Mutating a helical minibinder against a bifunctional nuclease family protein

A phenylalanine on a helix near the target's C-terminal end meets both helices of this 68-residue minibinder. The target is a bifunctional nuclease family protein from an Elusimicrobiota bacterium, and the site runs from that ring across a loop to a group of strands. Structures and binding changes alike are computed, not measured in the lab.

Target sequence: MAVETRIYSLANVGGQAVLVLEEVNGPRLLPVWIGLYEGGSIGMALAGQKFPRPLTHDLLLDALEKLGATLDKVVITELKDSTFFAEVHLARPVGPLVLDARPSDSIALAVRRNRPIFVAEAVFEACPPLLKPISDEEVEDFKKKLDTMTPEDFFRDLKKKGDAPGDSGSDAP

Starting binder: DEEELRELEEEEKEFKKELRIILEYMHNNPDMSPSERQAYKDEFFFIIEELRYVRLLIRLIKMIMAQQ

Computed backbone of the complex, before any changes:
Amino acid sequence: MAVETRIYSLANVGGQAVLVLEEVNGPRLLPVWIGLYEGGSIGMALAGQKFPRPLTHDLLLDALEKLGATLDKVVITELKDSTFFAEVHLARPVGPLVLDARPSDSIALAVRRNRPIFVAEAVFEACPPLLKPISDEEVEDFKKKLDTMTPEDFFRDLKKKGDAPGDSGSDAP
Amino acid sequence: DEEELRELEEEEKEFKKELRIILEYMHNNPDMSPSERQAYKDEFFFIIEELRYVRLLIRLIKMIMAQQ
């Protein structure tokens, strides 16, 4: 089984690029550690940057489309021995085609054509659990209550729903 | 990595301090205009988004450190 995700964040942490995917209809995050160059390609596509010459991912999509194939979806299928495996699913009149790909390349293609990114349930199960640090529901709750919240109410609620186990509510060092 | 984590934790503290200042000001000034109050709300939620991001980075760097 696979779940639909979208890009939550692209960050550099500890000298590594990490692409964070979020479940469309759930609370889980998936961190995918990628190369800095591949991160740059994804980042440029997310920002809508245009270049006078096609980048490799643009050229690949152009070639596939000229040969009659269109990008349907991408799937991160497996995490094995610290390596993520992915598939690029292409639609053709003569029948579907599936390519083996690195997650970084598959996602770079998906972003460029605004196509869905799926993650197999087994991949989430193979990773340490990761959830949003402040959920969308928490933000909406703060929006509703902001005019009546004391600072102490806010930091109490923030501590309850954060991952920090600290002894104090609002000003822990 | 430990130094990067320490810097992120300091950023988290500074964002929390900024949020407290905004909340205290809004609560101590109930007579401010609707447009002024909305400006403080907008700043508050901008800082909330910064806090979310810093917390995410803290979680990610802790994952890296746990693998070492």
């Amino acid at each position: 089984m696979a779940v639909e995700t979208r890009i939550y964040s692209l960050a550099n942490v500890g000298g590594q690029a990490v692409l964070v995917l979020e479940e469309v209809n759930g609370p889980r995050l998936l961190p995918v550690w990628i190369g800095l160059y591949e991160g740059g390609s994804i980042g440029m596509a997310l920002a809508g940057q245009k270049f006078p010459r096609p980048l490799t991912h643009d050229l690949l999509l152009d070639a596939l489309e000229k040969l009659g194939a269109t990008l349907d979806k991408v799937v991160i299928t497996e995490l094995k021995d610290s390596t993520f495996f992915a598939e690029v699913h292409l639609a053709r009149p003569v029948g579907p085609l599936v390519l083996d790909a690195r997650p970084s390349d598959s996602i770079a293609l998906a972003v460029r054509r605004n196509r869905p990114i799926f993650v197999a349930e087994a991949v989430f199960e193979a990773c340490p659990p990761l959830l949003k640090p402040i959920s969308d529901e928490e933000v909406e709750d703060f929006k509703k209550k902001l005019d009546t919240m004391t600072p102490e109410d806010f930091f109490r609620d923030l501590k309850k729903k954060g991952d920090a186990p600290g002894d104090s509510g609002s000003d822990a060092p | 990595d430990e130094e990067e984590l320490r810097e992120l934790e300091e950023e988290e503290k500074e964002f929390k301090k900024e949020l407290r200042i905004i909340l205290e000001y809004m609560h101590n000034n109930p007579d401010m205009s609707p447009s002024e109050r909305q400006a403080y709300k907008d700043e508050f939620f901008f800082i909330i988004e910064e806090l979310r991001y810093v917390r995410l980075l803290i979680r990610l760097i802790k994952m890296i450190m746990a693998q070492q």

Each design mutates the template, meaning the best binder so far.

1. R20M+R55V replaces two binder arginines. R20, on helix 1, rests against target P151 and F155 and pairs with E152; R55, on helix 2, touches target P133 and L158. Here's what the pair does: it lowers predicted affinity. The salt bridge to target E152 and the contact with L158 disappear, and either loss could be responsible.

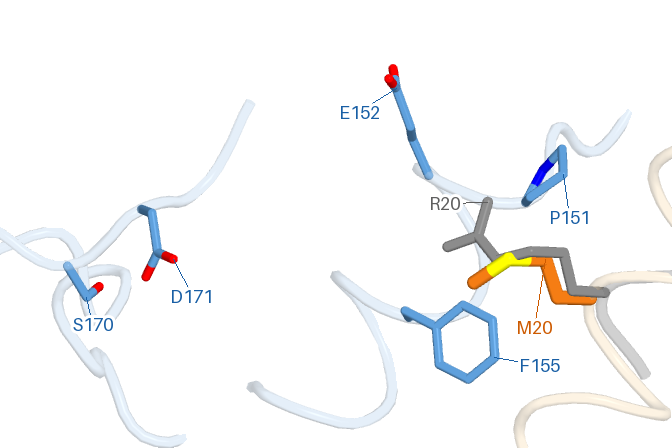
R20M beside target P151, E152 and F155, with the old side chain gray, the new one orange and target residues blue. Only one of the repeated predictions is pictured each time, with dashes for its possible hydrogen bonds; only those that persist from model to model count as bonds in the text.

2. R20Y+I61L revisits R20 and changes I61, which touches target V13 from late in helix 2. Relative to the template, this design is predicted to bind about the same. Both new side chains keep the nonpolar contacts. The bridge to target E152 goes again, suggesting that it is dispensable and that R55V may explain design 1.

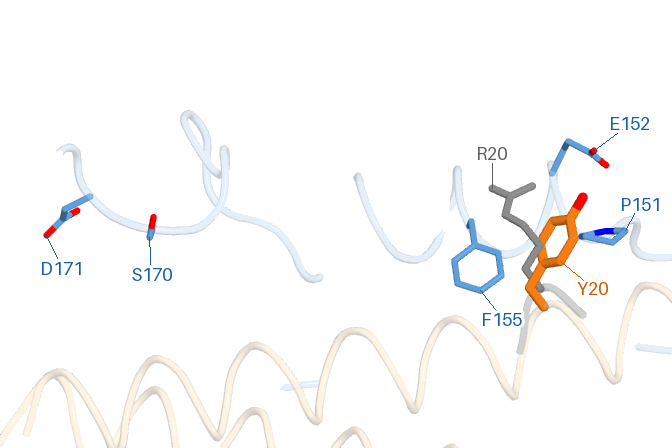
R20Y beside target P151, E152 and F155.

3. L19H+F44L changes one residue on each helix. Both touch target F154, the phenylalanine introduced above, and F44 also reaches target L146. Grafting the pair onto the template greatly loosens its predicted grip. No reliable bound arrangement emerges, so new contacts are unknown. A polar histidine and a smaller leucine may together spoil the nonpolar surface around the target's ring.

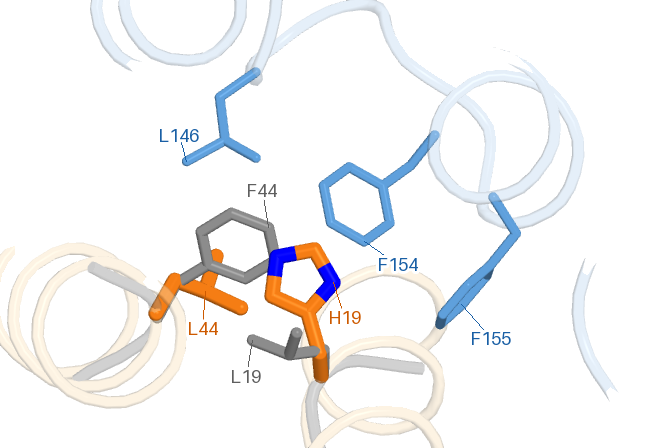
L19H+F44L overlaid on the template's pose, with target L146, F154 and F155.

4. R52I+I61L repeats the mutation beside target V13 and replaces R52 on helix 2. This arginine touches target I134 and V139, hydrogen-bonds to the I134 backbone and pairs with D136. When it comes to this design, predicted binding stays about where it was. I52 lies against target P133 and I134, so nonpolar contact may offset the lost polar bonds.

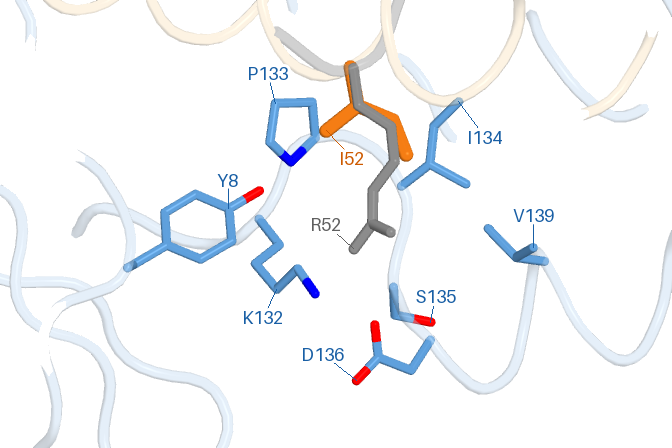
R52I with target P133, I134, D136 and V139.

5. L19N+E24K alters helix 1, where L19 touches target F154 and E24 touches target P151. The predicted interface is likely worse than the template's. Both contacts persist, although binder L51 leaves target I134. Polar asparagine probably suits the aromatic ring poorly, consistent with design 3, but the charge reversal could also contribute.

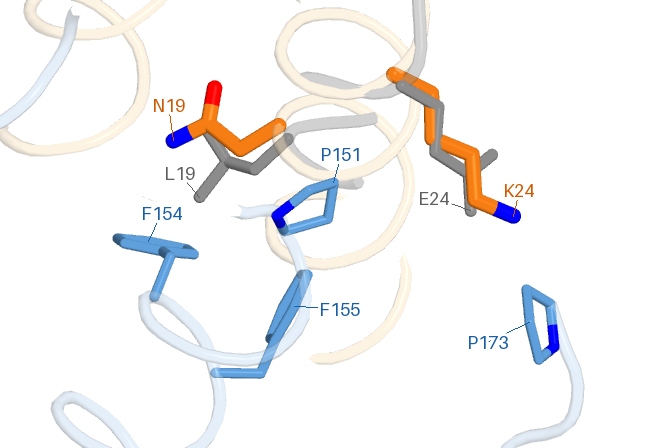
L19N+E24K near target P151, F154 and F155.

6. R20E+F45L reverses the charge facing target E152 and shrinks F45, a helix 2 ring spanning target V139, F142, K143 and L146. Basically, predicted binding goes nowhere. E20 still touches target P151 and F155, while L45 retains only target K143. Gains elsewhere, including binder I48 against target F142, may compensate.

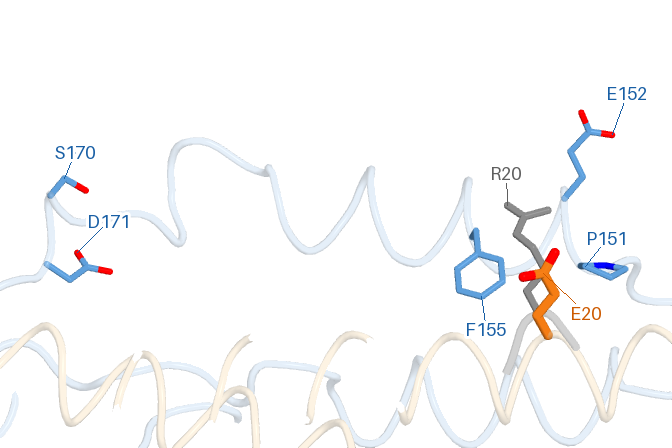
R20E with target P151, E152 and F155.

7. L23Q changes a helix 1 leucine nestled among target L146, P151 and F154. Here's what it does to the binder: predicted affinity falls. Glutamine keeps those neighbors and hydrogen-bonds to the target's M149 backbone, but binder L19 loses target F154. One hydrogen bond apparently cannot repay the cost of putting an amide in this oily patch.

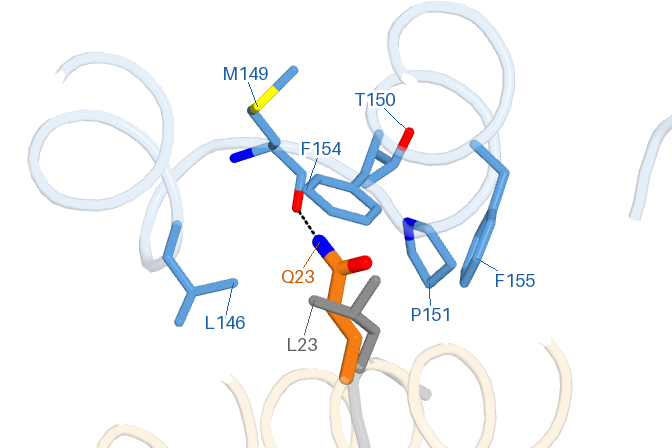
L23Q among target L146, M149, P151 and F154.

8. I48L reshapes a helix 2 residue that touches target F154. Relative to the template, still the starting binder, it is predicted to bind better, and it becomes the new template. L48 reaches both target F154 and I134, and binder L56 gains target P133. Moving the side chain's branch outward probably helps it span the target's helix and loop.

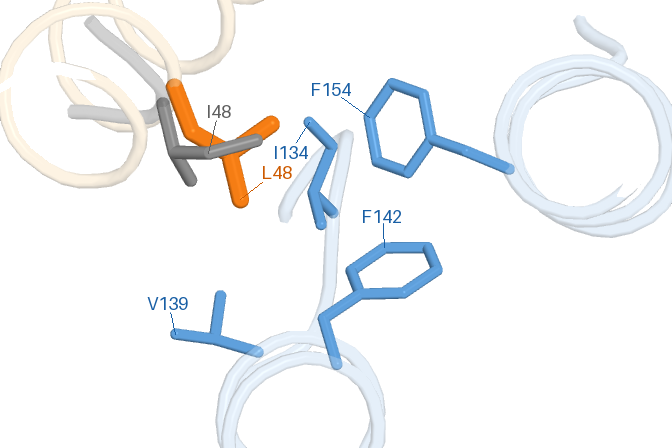
I48L with target I134, V139, F142 and F154.

9. L23E+K41H changes the leucine among target L146, P151 and F154, plus K41 on helix 2, which touches target L146 and pairs with D147. Grafting these onto the template loosens its modelled grip. The binder shifts: E23 leaves its patch to pair with target K145, while H41 hydrogen-bonds to target D147. As in design 7, polarity at position 23 is a plausible cause, though K41H may share the blame.

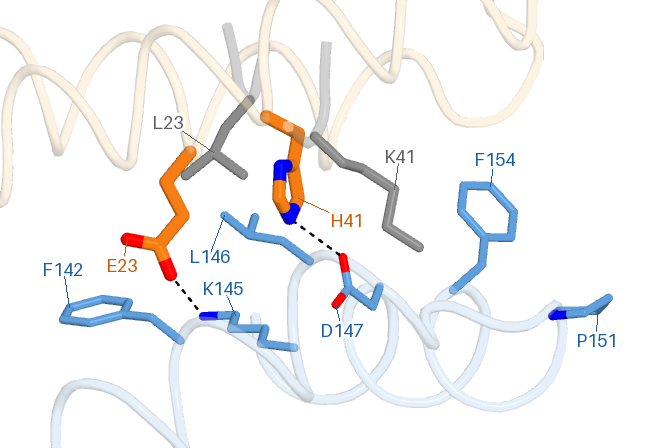
L23E+K41H with target K145, L146, D147 and F154.

10. K16L+Y53E changes both helices. K16 touches target F155, hydrogen-bonds to the S170 backbone and pairs with D171; Y53 only grazes target S9, L10 and A11. With this pair, predicted binding gets better, and both mutations join the template. L16 keeps target F155, and E53 hydrogen-bonds to target S9, although binder L48 loses target F154. A greasier partner for the target's F155, the new hydrogen bond, or both could explain the gain.

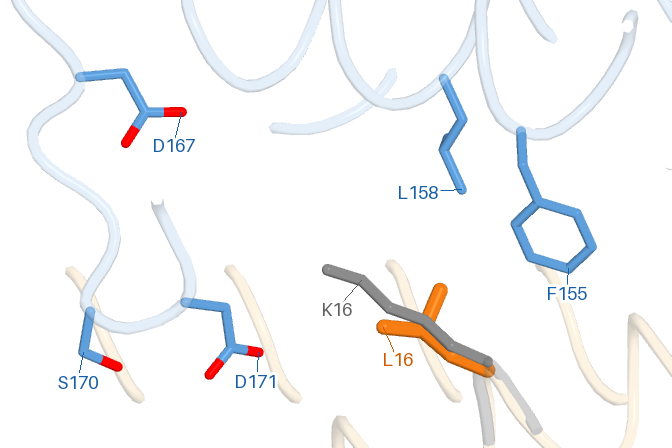
K16L near target F155, S170 and D171.

11. E49P replaces a glutamate in the middle of helix 2 that just brushes target Y8. The predicted interface is likely far worse than the template's. P49 makes no lasting target contact, and the contact changes hardly explain so large a drop. Proline lacks the backbone hydrogen a helix needs, so it probably destabilizes helix 2.

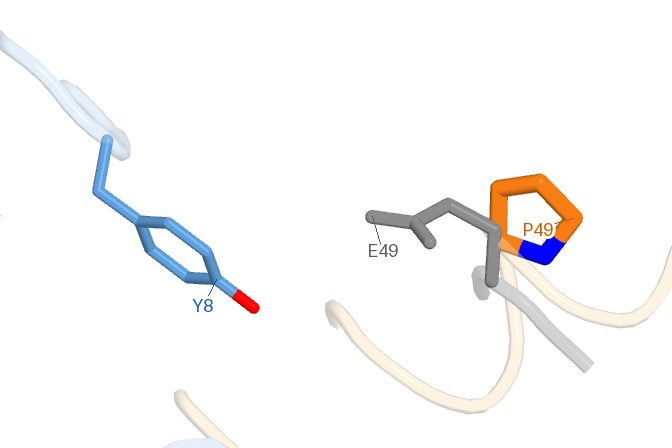
E49P beside target Y8.

12. E9M+R52Q changes E9, a helix 1 residue without a consistent target partner, and R52, now bonded to target Y8, D136 and the I134 backbone. Basically, the pair pushes predicted binding downward. M9 finds no partner either, and Q52 keeps the backbone bond but loses the other two. Those losses may matter, with glutamine lacking the greasy compensation of design 4's isoleucine, but the template differs and E9M is not tested alone.

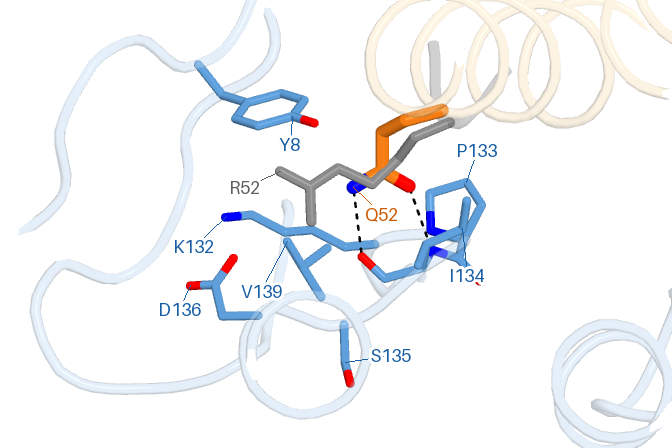
R52Q with target Y8, P133, I134 and D136.

13. E4Q+L56F acts beside the target's strands. E4, early in helix 1, touches target V13 and bonds to the G14 backbone; L56, on helix 2, sits among target Y8, V20, L130 and P133. Here's what these mutations do: they lower expected affinity. Q4 switches to the target's N12 backbone and F56 adds target L29, while the hydrogen bonds to target Y8 and S9 vanish. The larger ring may displace its neighbors, though E4Q could also cost something.

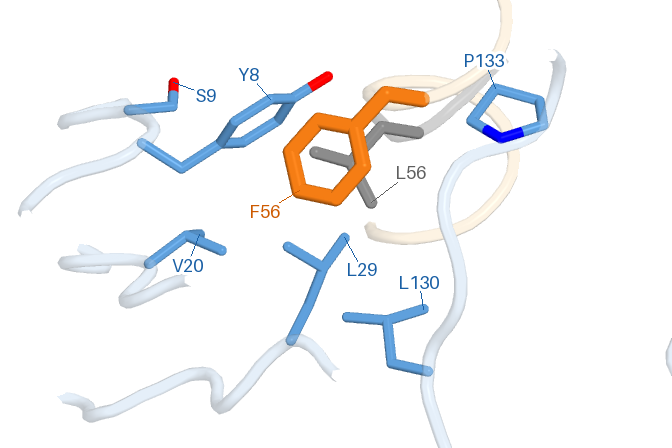
L56F among target Y8, V20, L29, L130 and P133.

14. F46I+R59I alters helix 2, where F46 has no regular target contact and R59 touches target P133 and bonds to the L131 backbone. Relative to the template, this design is expected to bind better, and both mutations carry forward. I46 stays off the interface, I59 only skims target L130 and P133, and binder L56 gains target L29. Better seating of L56 is possible, but the contacts do not clearly explain the gain.

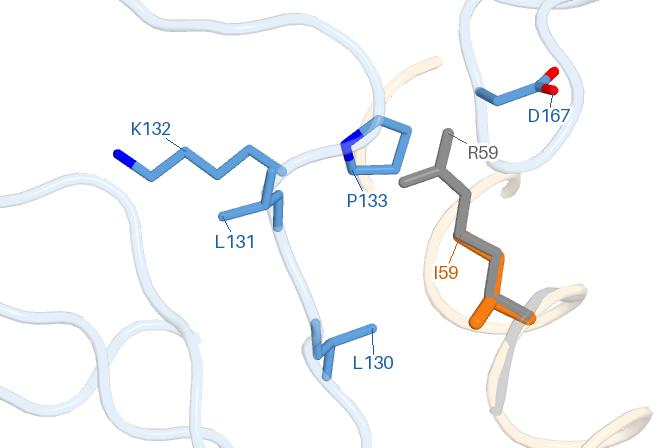
R59I beside target L130, L131 and P133.

15. R52Y+I61H replaces the arginine bonded to target Y8, I134 and D136, and the isoleucine against target V13. Grafting both onto the template sharply weakens its predicted grip. Y52 touches target P133, I134 and L158 without those bonds, H61 keeps target V13, and binder L56 loses target V20 and P133. A rigid ring may crowd the loop, histidine may suit valine poorly, or both.

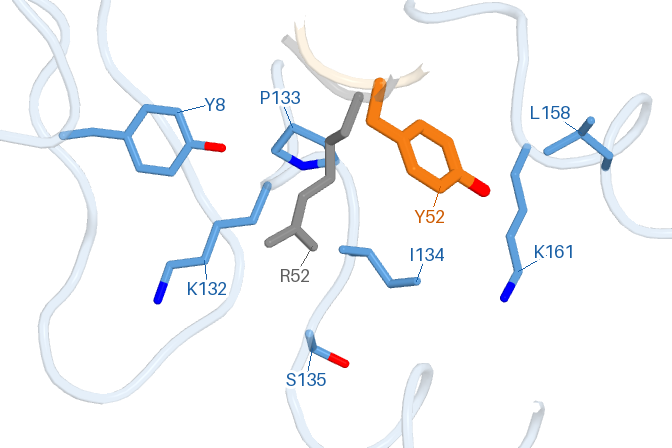
R52Y with target Y8, P133, I134 and L158.

16. K13R+K17R swaps two helix 1 lysines, neither in sustained contact with the target. When it comes to these mutations, modelled binding stays about the same. R13 remains free, and R17 touches target P173 at the chain's end. Preserving charge at the periphery probably changes little.

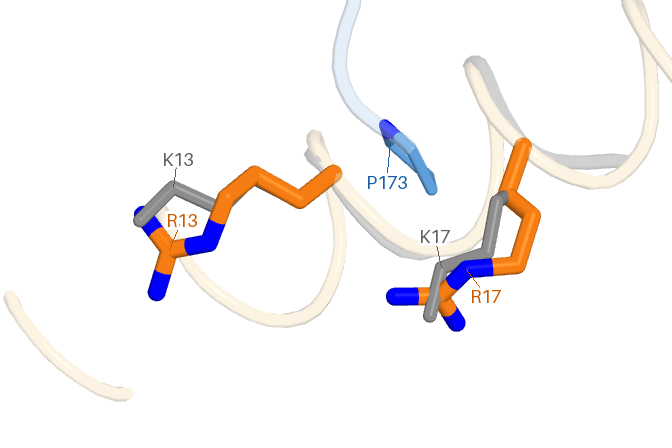
K13R+K17R with target P173.

The best binder is design 14, which carries K16L+F46I+I48L+Y53E+R59I. It is predicted to bind far better than the start, and its interface is modelled with confidence.

Final binder: DEEELRELEEEEKEFLKELRIILEYMHNNPDMSPSERQAYKDEFFIILEELREVRLLIILIKMIMAQQ

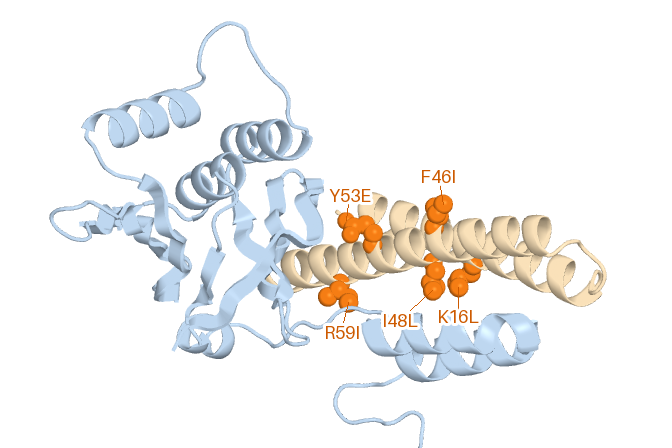
The final complex, with the target pale blue, the binder pale orange and side chains that differ from the start as orange spheres.

The predictions favor a nonpolar face against target L146, P151, F154 and F155, supplied by binder L16, L19, L23, F44 and F45. The evidence is cleanest for L23. Beside target I134, they favor leucine over isoleucine at binder position 48. Over the target's strands, binder L56, L60, I61 and I64 form a second aliphatic patch, although L60 and I64 are untested.

Around these patches, the favored design keeps polar links: binder R37 and K41 to target D147, binder R52 to target Y8, I134 and D136, and binder E53 to target S9. In paired mutations, binder position 20 tolerates tyrosine or glutamate, 45 and 61 tolerate leucine, and 52 tolerates isoleucine.

The predictions argue against polar residues at binder position 23 and proline in the middle of helix 2. Less certainly, because these mutations come in pairs, they disfavor polar residues at 19 or 61, smaller side chains at 44 or 55, glutamine or tyrosine at 52, and phenylalanine at 56.